Substitutions in a nanobody designed against 4-hydroxy-2-oxoglutarate aldolase

The target was 4-hydroxy-2-oxoglutarate aldolase from Planctomycetota.

Target sequence: MKRQSLAHRPKQQVIDELHQEGVVAVVRANEAETVLDTVSALIAGGLRTIEITLTTPGAIELIQELAGRYSREEILLGAGTVLESDEAEAAITAGAEFLISPSIEIDVINVCRKQGIAAIPGAYTPTEIRTAVKAGADIVKVFPASIGGATYLRDLAGPLPNVPLLPSGSVSFETVGDFFSAGAFAVAVGSLLVDKKLMREGNFDAISERTKQFMTHVASVRRK

Starting nanobody (VHH), numbered sequentially along the chain: QVQLVESGGGLVQAGGSLTLSCVASGRIFKGYAMGWFRQAPGKEREFVAAILWISGYTNYADSVKGRFTISRDDAKNTVYLQMNSLKPEETAVYYCAAFDLDDFDTSPDGVDYWGQGTQVTVSS

In silico complex, binder last:
């Protein structure tokens, strides 16, 4: 008999820790070699909520490796761009504690619900967000957040006041404060921190330093 | 493995129009944004336009707004770039790209997959 994720945290704890940290690093890479060093640099910079996109070569193996290298206290590990139920199951077995999709994927949400894993589908409009919530989403990724910015996020909060929203897109040093002021549950950042040029150059110290600066800034704007 | 194949480039007079096509294949088409970059002789690749499959969101470089239109036909896995009122400075190799628009505003460094490019030449 397979025991349900003896290594993973209760779903509500994952959701609470995601909110507490407030930032998800989206690690999308063209080659697997630099991913582990990149994650190490992010963690050294003070950001431990890590999404490995399944479009990254060897993503499932990378998730499994990261789950073996870091304790649950050191990393909060998830998978992104999860589109199919078998991908969802593989990512969870590898050690992912939250799954992010670019769209509403009912089969993925159902796998998450059955296994006690946080489900974070992507949506944009109130109808889509409400559809995601009815399907069992724990948090809704608002994508692309760059179209309407923080003003749009605030407008969503009126009719949808109890939906945890995760804006993704054009989140920067300059915009992140506005997103949190608009009520963002957390934000997703990719190339701001996971800089493909720095990765190719092997300049992981620069990734770590930028991460430290960003997380300090986020803490500042959230305290307000 | 993702493959992107451009077509529709060619020679056109200034003020003219041209439509580029990019056929995408592979798993990541469902999870990616599609777009166009261009590279003029002696310059870096620059962003032109992108479209997301979820919301129909489009984003354009300021230099092409109002003249270029990006669109998508999901049944054919094809992205189109309609280029109107073309100017000689828009002579370039145009590249189809697959990328995460949210992580990548105007830099080619965030592009995950490139097509091989198609030449557009705008004569004065």
């Amino acid at each position: 008999m397979k025991r349900q994720s003896l290594a993973h945290r209760p779903k509500q704890q994952v959701i609470d820790e995601l909110h507490q940290e407030g930032v998800v690093a989206v690690v999308r890479a063209n080659e697997a070699e630099t991913v582990l060093d990149t994650v190490s640099a992010l963690i050294a910079g003070g950001l431990r909520t890590i999404e490995i996109t399944l479009t990254t070569p060897g993503a499932i193996e990378l998730i499994q490796e990261l789950a073996g290298r870091y304790s649950r206290e050191e990393i909060l590990l998830g998978a992104g761009t999860v589109l199919e139920s078998d991908e969802a199951e593989a990512a969870i077995t590898a050690g992912a504690e939250f799954l992010i999709s670019p769209s509403i994927e009912i089969d993925v949400i159902n796998v998450c619900r059955k296994q006690g894993i946080a489900a974070i589908p992507g949506a944009y409009t109130p109808t889509e967000i409400r559809t995601a919530v009815k399907a069992g989403a724990d948090i809704v990724k608002v994508f692309p957040a760059s179209i309407g910015g923080a003003t749009y996020l605030r407008d969503l909060a009126g009719p949808l006041p109890n939906v945890p929203l995760l804006p993704s897109g054009s989140v920067s040093f300059e915009t992140v404060g506005d997103f949190f002021s608009a009520g963002a549950f957390a934000v997703a950042v990719g190339s701001l921190l996971v800089d493909k040029k720095l990765m190719r150059e092997g300049n992981f110290d620069a990734i770590s330093e930028r991460t430290k600066q960003f997380m300090t800034h986020v803490a500042s704007v959230r305290r307000k | 493995q993702v493959q992107l194949v451009e077509s529709g480039g060619g020679l056109v007079q200034a003020g003219g129009s041209l439509t580029l096509s990019c056929v995408a294949s592979g798993r990541i088409f469902k999870g990616y944004a599609m777009g166009w970059f261009r590279q003029a002789p002696g310059k870096e690749r620059e962003f032109v336009a992108a479209i997301l499959w979820i919301s129909g969101y489009t984003n354009y470089a300021d230099s092409v707004k109002g003249r270029f239109t990006i669109s998508r036909d999901d049944a054919k896995n094809t992205v189109y770039l309609q280029m109107n009122s073309l100017k000689p400075e828009e002579t370039a190799v145009y590249y189809c790209a697959a990328f995460d628009l949210d992580d990548f505003d105007t830099s080619p460094d965030g592009v995950d997959y490139w097509g091989q490019g198609t030449q557009v030449t705008v004569s004065s």

All structures and changes in binding were predicted by computer, not measured in the laboratory.

1. The first variant carried L101P in CDR3 of the binder. The starting design could not be placed reliably on the target, so L101 had no assignable contacts. In terms of predicted binding, L101P was an improvement over the starting design, and it was kept. The proline lay against target R28 and F143. Its ring restricts the backbone and may have held CDR3 in a shape that fitted these side chains.

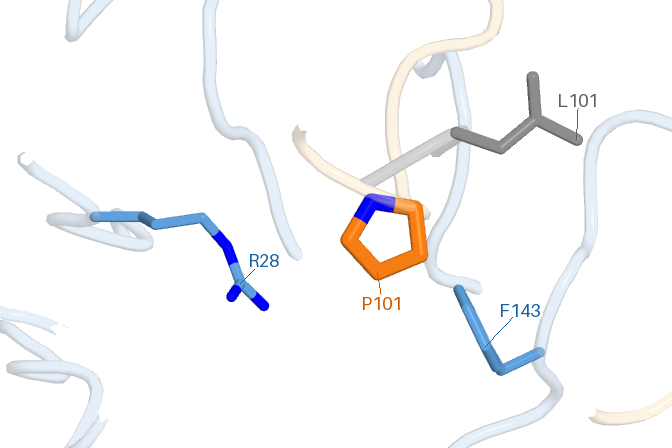
L101P with target R28 and F143, showing the old side chain in gray, the new one in orange and target residues in blue. In every panel, a dashed line is a polar contact in that particular model; only those that persist from model to model count as bonds in the text.

2. D102P and D103S replaced the next two CDR3 residues. Binder D102 had formed a salt bridge with target K141, touched F143, and made hydrogen bonds to S168 and, backbone to backbone, to S170. Binder D103 had hydrogen-bonded to the side chain and backbone of target S191. The pair gave a far worse predicted binder and was discarded. The nanobody no longer had a reliable position on the target. Losing both carboxylates, along with a backbone NH that proline lacks, probably dismantled a polar anchor, although the two effects could not be separated.

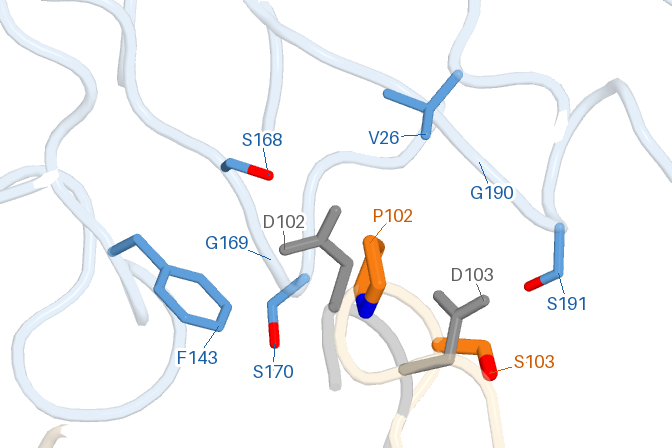
D102P and D103S with target V26, F143, S168, G169, S170, G190 and S191.

3. Y57F removed the hydroxyl from a CDR2 tyrosine that rested on target I147. Computationally, this variant bound comparably to the best design so far, and it was not kept. The phenylalanine touched target P144 as well as I147, suggesting that this nonpolar patch accepted the aromatic ring with or without its hydroxyl.

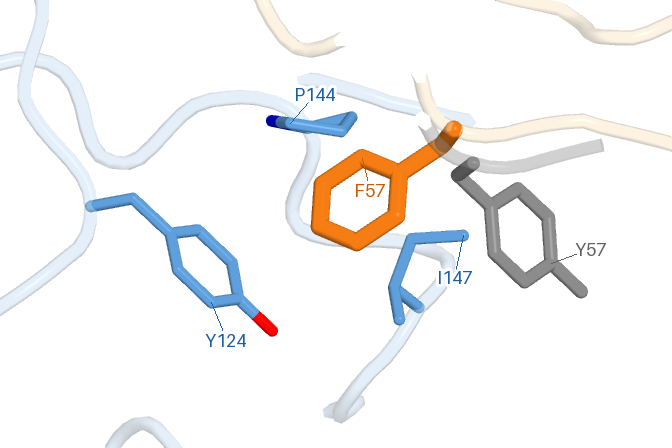
Y57F with target Y124, P144 and I147.

4. I54V in CDR2 was combined with G110Q in CDR3. Binder I54 had contacted target P102 and F143, while G110 had only grazed target K196. The pair was expected to improve binding greatly, and both substitutions were carried forward. The smaller V54 retained only target P102. Binder Q110 lay against target S191 and K196 and hydrogen-bonded to D195 and the K196 backbone. Elsewhere, binder R27 met target T55, binder D102 gained a salt bridge with target R28, and binder D103 gained a backbone hydrogen bond to target S170. Glutamine plausibly helped by reaching polar groups that glycine could not, but neither substitution was tested alone.

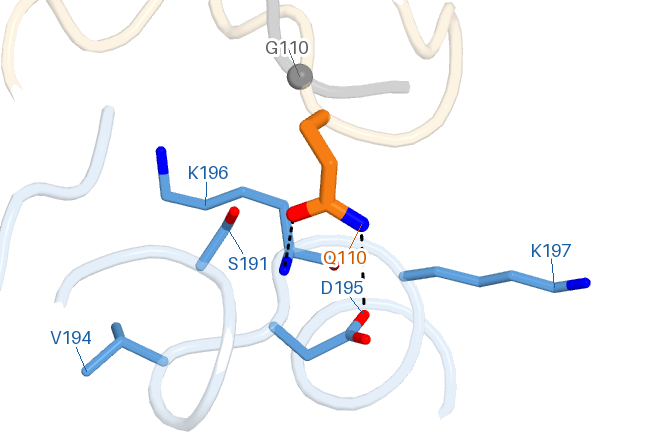
G110Q with target S191, V194, D195, K196 and K197.

5. F104D replaced a CDR3 phenylalanine that had no persistent contact with the target. For modelled binding, it was neither a gain nor a loss relative to the best design so far, and it was set aside. The aspartate touched and hydrogen-bonded to target S170, and binder D109 formed a salt bridge with target R200. However, binder R27 left target T55, and binder D103 and D105 lost hydrogen bonds to target S170 and S191, respectively. The gains and losses may have cancelled.

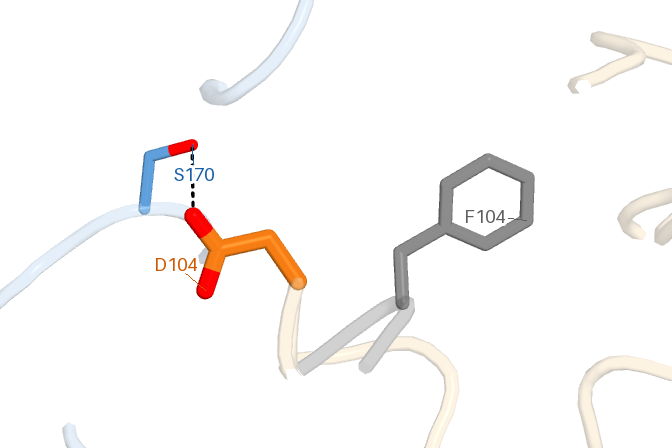
F104D with target S170.

6. K30R in CDR1 was paired with F104D. Neither original residue had engaged the target consistently. The prediction was essentially no change in binding, and the pair was not kept. Binder R30 contacted target L83 and formed a salt bridge with E84, while binder D104 touched target S170. Binder D109 again paired with target R200, and the contacts of binder R27 with target T55 and of binder D103 with target S170 were again lost. The variant appeared to trade contacts without a net benefit.

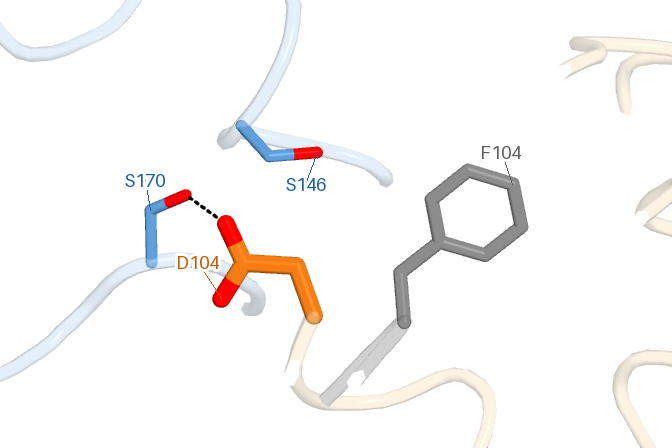
F104D with target S146 and S170.

7. Y57F was tested again, now in a design where binder Y57 touched both target P144 and I147. In the computation, the variant bound about as well as the best design so far, which remained unchanged. The ring added a contact with target Y124. Meanwhile, binder R27 lost its contacts with target T55 and the T81 backbone, and binder D103 lost its bond to target S170. The hydroxyl again seemed dispensable.

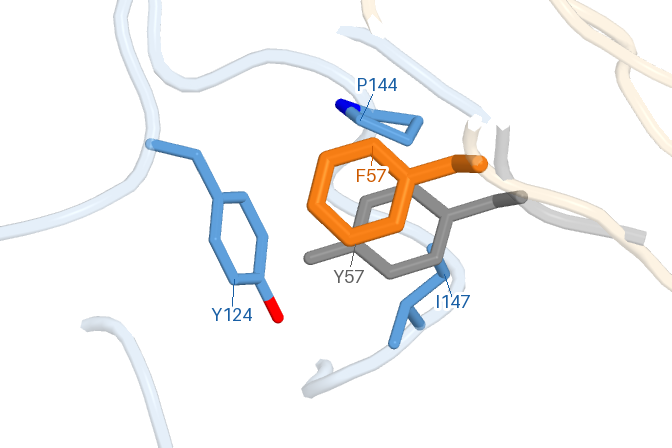
Y57F with target Y124, P144 and I147.

8. D100W and D102M replaced two CDR3 aspartates with hydrophobic residues. Binder D100 had lain against target R28 in a salt bridge. Binder D102 had formed salt bridges with target R28 and K141, touched V26, and hydrogen-bonded to S168 and the backbones of G169 and S170. The substitutions were expected to weaken binding severely and were discarded. The nanobody shifted on the target, with W100 still against target R28 and M102 touching target V26, S168, G169, A188, V189 and G190. Binder R27 lost contact with target T55, T81 and E87, although binder D109 gained the salt bridge to target R200. Broader packing apparently could not replace charge pairing and hydrogen bonds at this positively charged site.

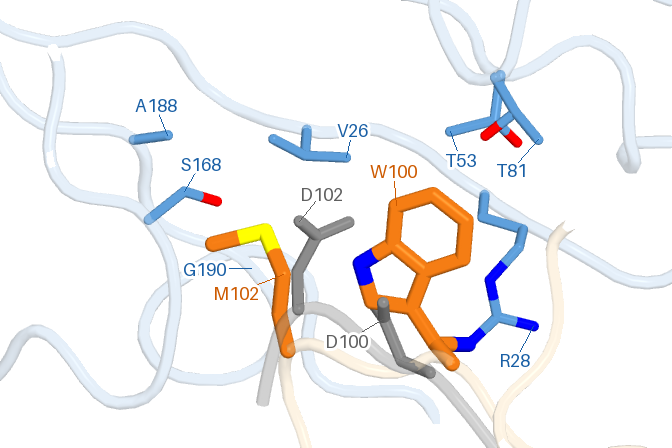
D102M and D100W with target V26, R28, T53, T81, S168, A188 and G190.

9. This variant combined M34I in CDR1, W53P and Y57F in CDR2, and F104D in CDR3. Binder W53 had rested on target L83 and binder Y57 on target P144 and I147, whereas M34 and F104 had no lasting target contacts. In terms of predicted binding, the combination improved on the best design so far, and all four substitutions were kept.

I34 still had no regular target partner, and P53 only brushed target F143. Binder F57 added target Y124, and D104 hydrogen-bonded to target S170. Binder K30, V54 and D112 gained contacts with target L83, S103 and N30, respectively, while binder R27, D103 and D105 each lost a hydrogen bond. Because Y57F and F104D had each been neutral alone, the gain may have come from W53P, M34I or the combination. Exchanging the bulky tryptophan for proline may have let neighboring residues settle against the target, but no variant isolated this effect.

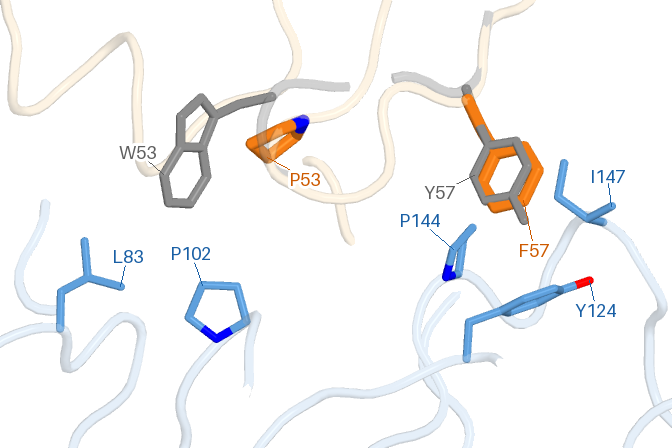
Y57F and W53P with target L83, P102, Y124, P144 and I147.

10. K30R was combined with S55G in CDR2. Binder K30 now lay on target L83, and binder S55 made marginal contact with target P144. The result was no appreciable change in predicted binding, and neither substitution was kept. R30 retained target L83 and added the salt bridge to E84. G55 had no stable contact, while binder L52 and V54 gained contacts with target F143. The extra salt bridge may have done little more than repay the cost of removing water from the two charges.

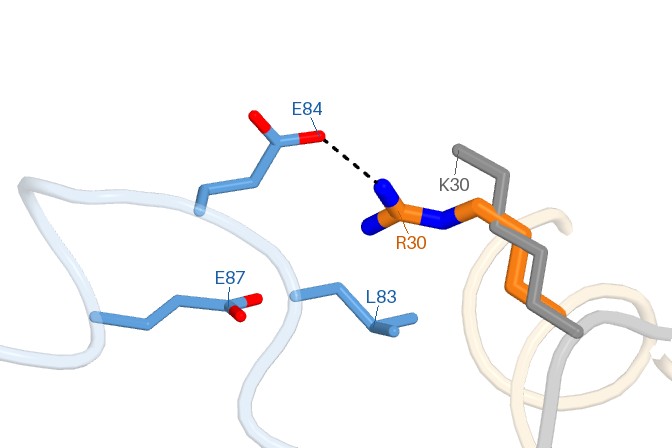
K30R with target L83, E84 and E87.

11. S55N placed a larger polar side chain at the CDR2 position that had skimmed target P144. Computationally, the variant bound comparably to the best design so far and was not retained. The asparagine touched target F143 and hydrogen-bonded to its backbone, and binder L52 also reached F143. With serine, glycine and asparagine all tolerated, binder position 55 seemed to contribute little.

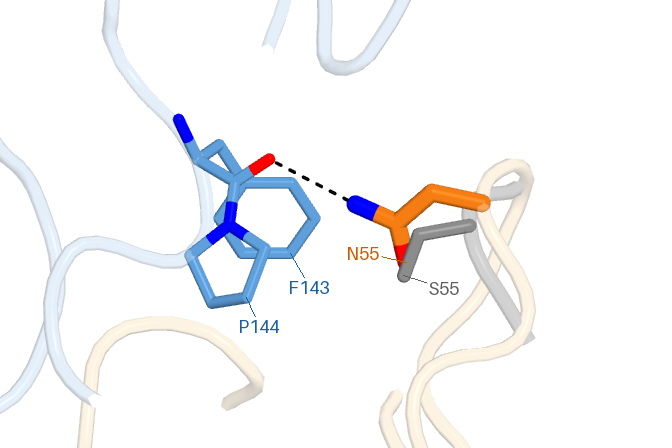
S55N with target F143 and P144.

12. K30R was next paired with D105N in CDR3. Binder K30 had contacted target L83, and D105 had scarcely reached target S191. The pair was expected to leave binding as it was, and it was set aside. R30 again kept target L83 and paired with E84, and N105 hydrogen-bonded to target S191. The E84 salt bridge had thus appeared in three variants without a predicted gain, suggesting that it was of little value.

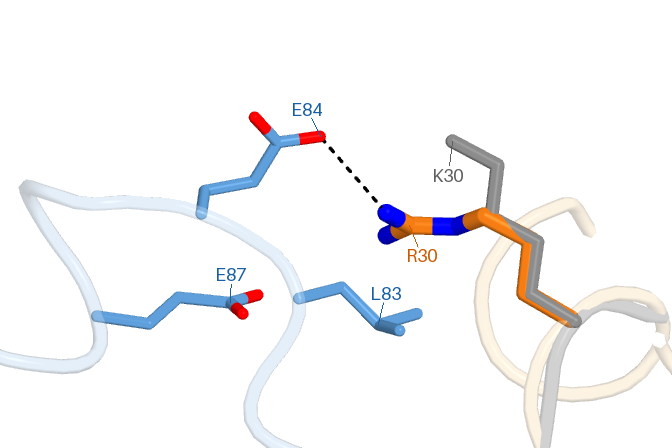
K30R with target L83, E84 and E87.

13. Y113F removed the hydroxyl from a CDR3 tyrosine that lay against target N30. In modelled binding, it was a step backward from the best design so far, and the tyrosine was retained. The phenylalanine still touched target N30, but the adjacent binder D112 no longer packed against that residue. The hydroxyl may have helped position this end of the loop, although it had no identified hydrogen bond to the target and the contacts did not fully explain the loss.

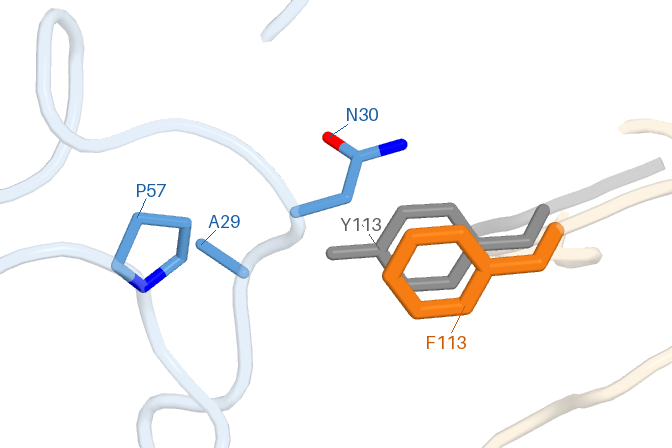
Y113F with target A29, N30 and P57.

14. D105N was tested alone, neutralizing the CDR3 aspartate that lightly touched target S191. The predicted outcome was no real change in binding, and the substitution was not kept. N105 hydrogen-bonded to target S191, and binder R27 regained its bond to the backbone of target T81. As in variant 12, neither the charge nor the added hydrogen bond at this position appeared to matter much.

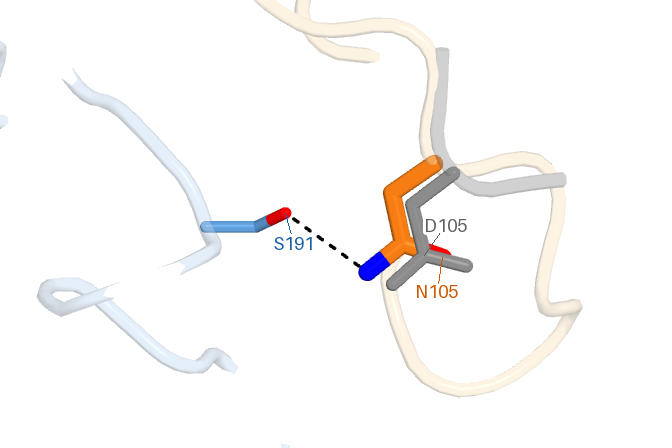
D105N with target S191.

15. V54R and F57W in CDR2 were combined with D102S and Y113D in CDR3. Binder V54 had contacted target P102 and S103, binder F57 had covered target Y124, P144 and I147, and binder Y113 had rested on target N30. Binder D102 had formed salt bridges with target R28 and K141 and hydrogen bonds with S168 and G169. Computationally, this variant bound far less favorably than the best design so far and was discarded.

R54 touched target L83 instead of the former partners, W57 lost target Y124, and D113 hardly reached target N30. S102 made only a backbone hydrogen bond to target S168. Binder R27, L52 and P101 also lost contact with target T55, P144 and F143, respectively. Loss of the D102 salt bridges was a likely contributor, consistent with variants 2 and 8, but any of the other substitutions could have added to the decline.

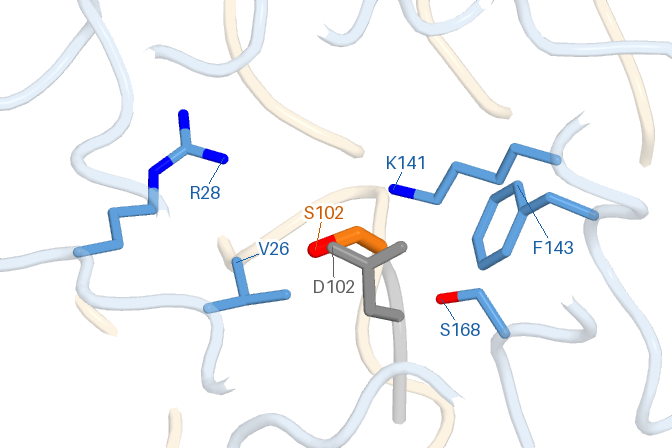
D102S with target V26, R28, K141, F143 and S168.

The best design overall was variant 9, which carried M34I, W53P, I54V, Y57F, L101P, F104D and G110Q. It was predicted to bind far better than the starting design, and its interface was modelled with confidence.

Final sequence: QVQLVESGGGLVQAGGSLTLSCVASGRIFKGYAIGWFRQAPGKEREFVAAILPVSGFTNYADSVKGRFTISRDDAKNTVYLQMNSLKPEETAVYYCAAFDPDDDDTSPDQVDYWGQGTQVTVSS

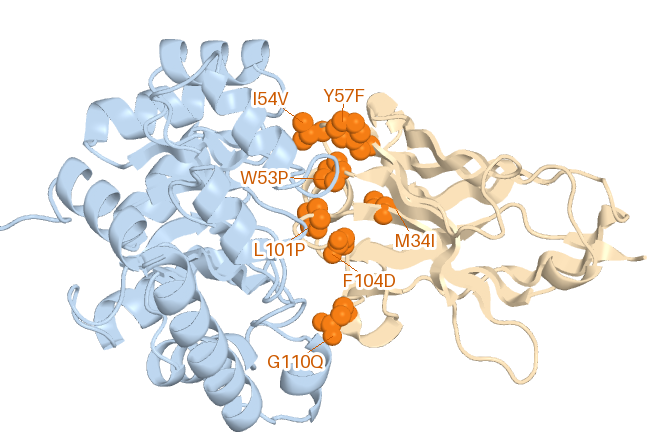
The final complex, with the target in pale blue, the binder in pale orange and the side chains that differ from the start as orange spheres.

Against this target, the predictions favored an acidic CDR3 facing the positive charges of target R28 and K141. Binder D100 paired with R28 and D102 with both, while binder D103 hydrogen-bonded to target S191. Proline at binder position 101, against target R28 and F143, was the only substitution that improved predicted binding on its own. Further along the loop, the favored design had the long, polar Q110 bonded to target D195 and K196, the acidic D112 paired with target K196, and tyrosine rather than phenylalanine at position 113 beside target N30. CDR2 supplied nonpolar contacts, with the compact V54 on target P102 and S103 and either tyrosine or phenylalanine at position 57 on target P144 and I147.

The predictions were largely indifferent to added polar contacts from binder positions 30, 55, 104 and 105. They argued most strongly against replacing the central CDR3 aspartates with uncharged residues, even where packing increased. Every variant that lost binder D102 was predicted to bind far worse, although each also carried other substitutions.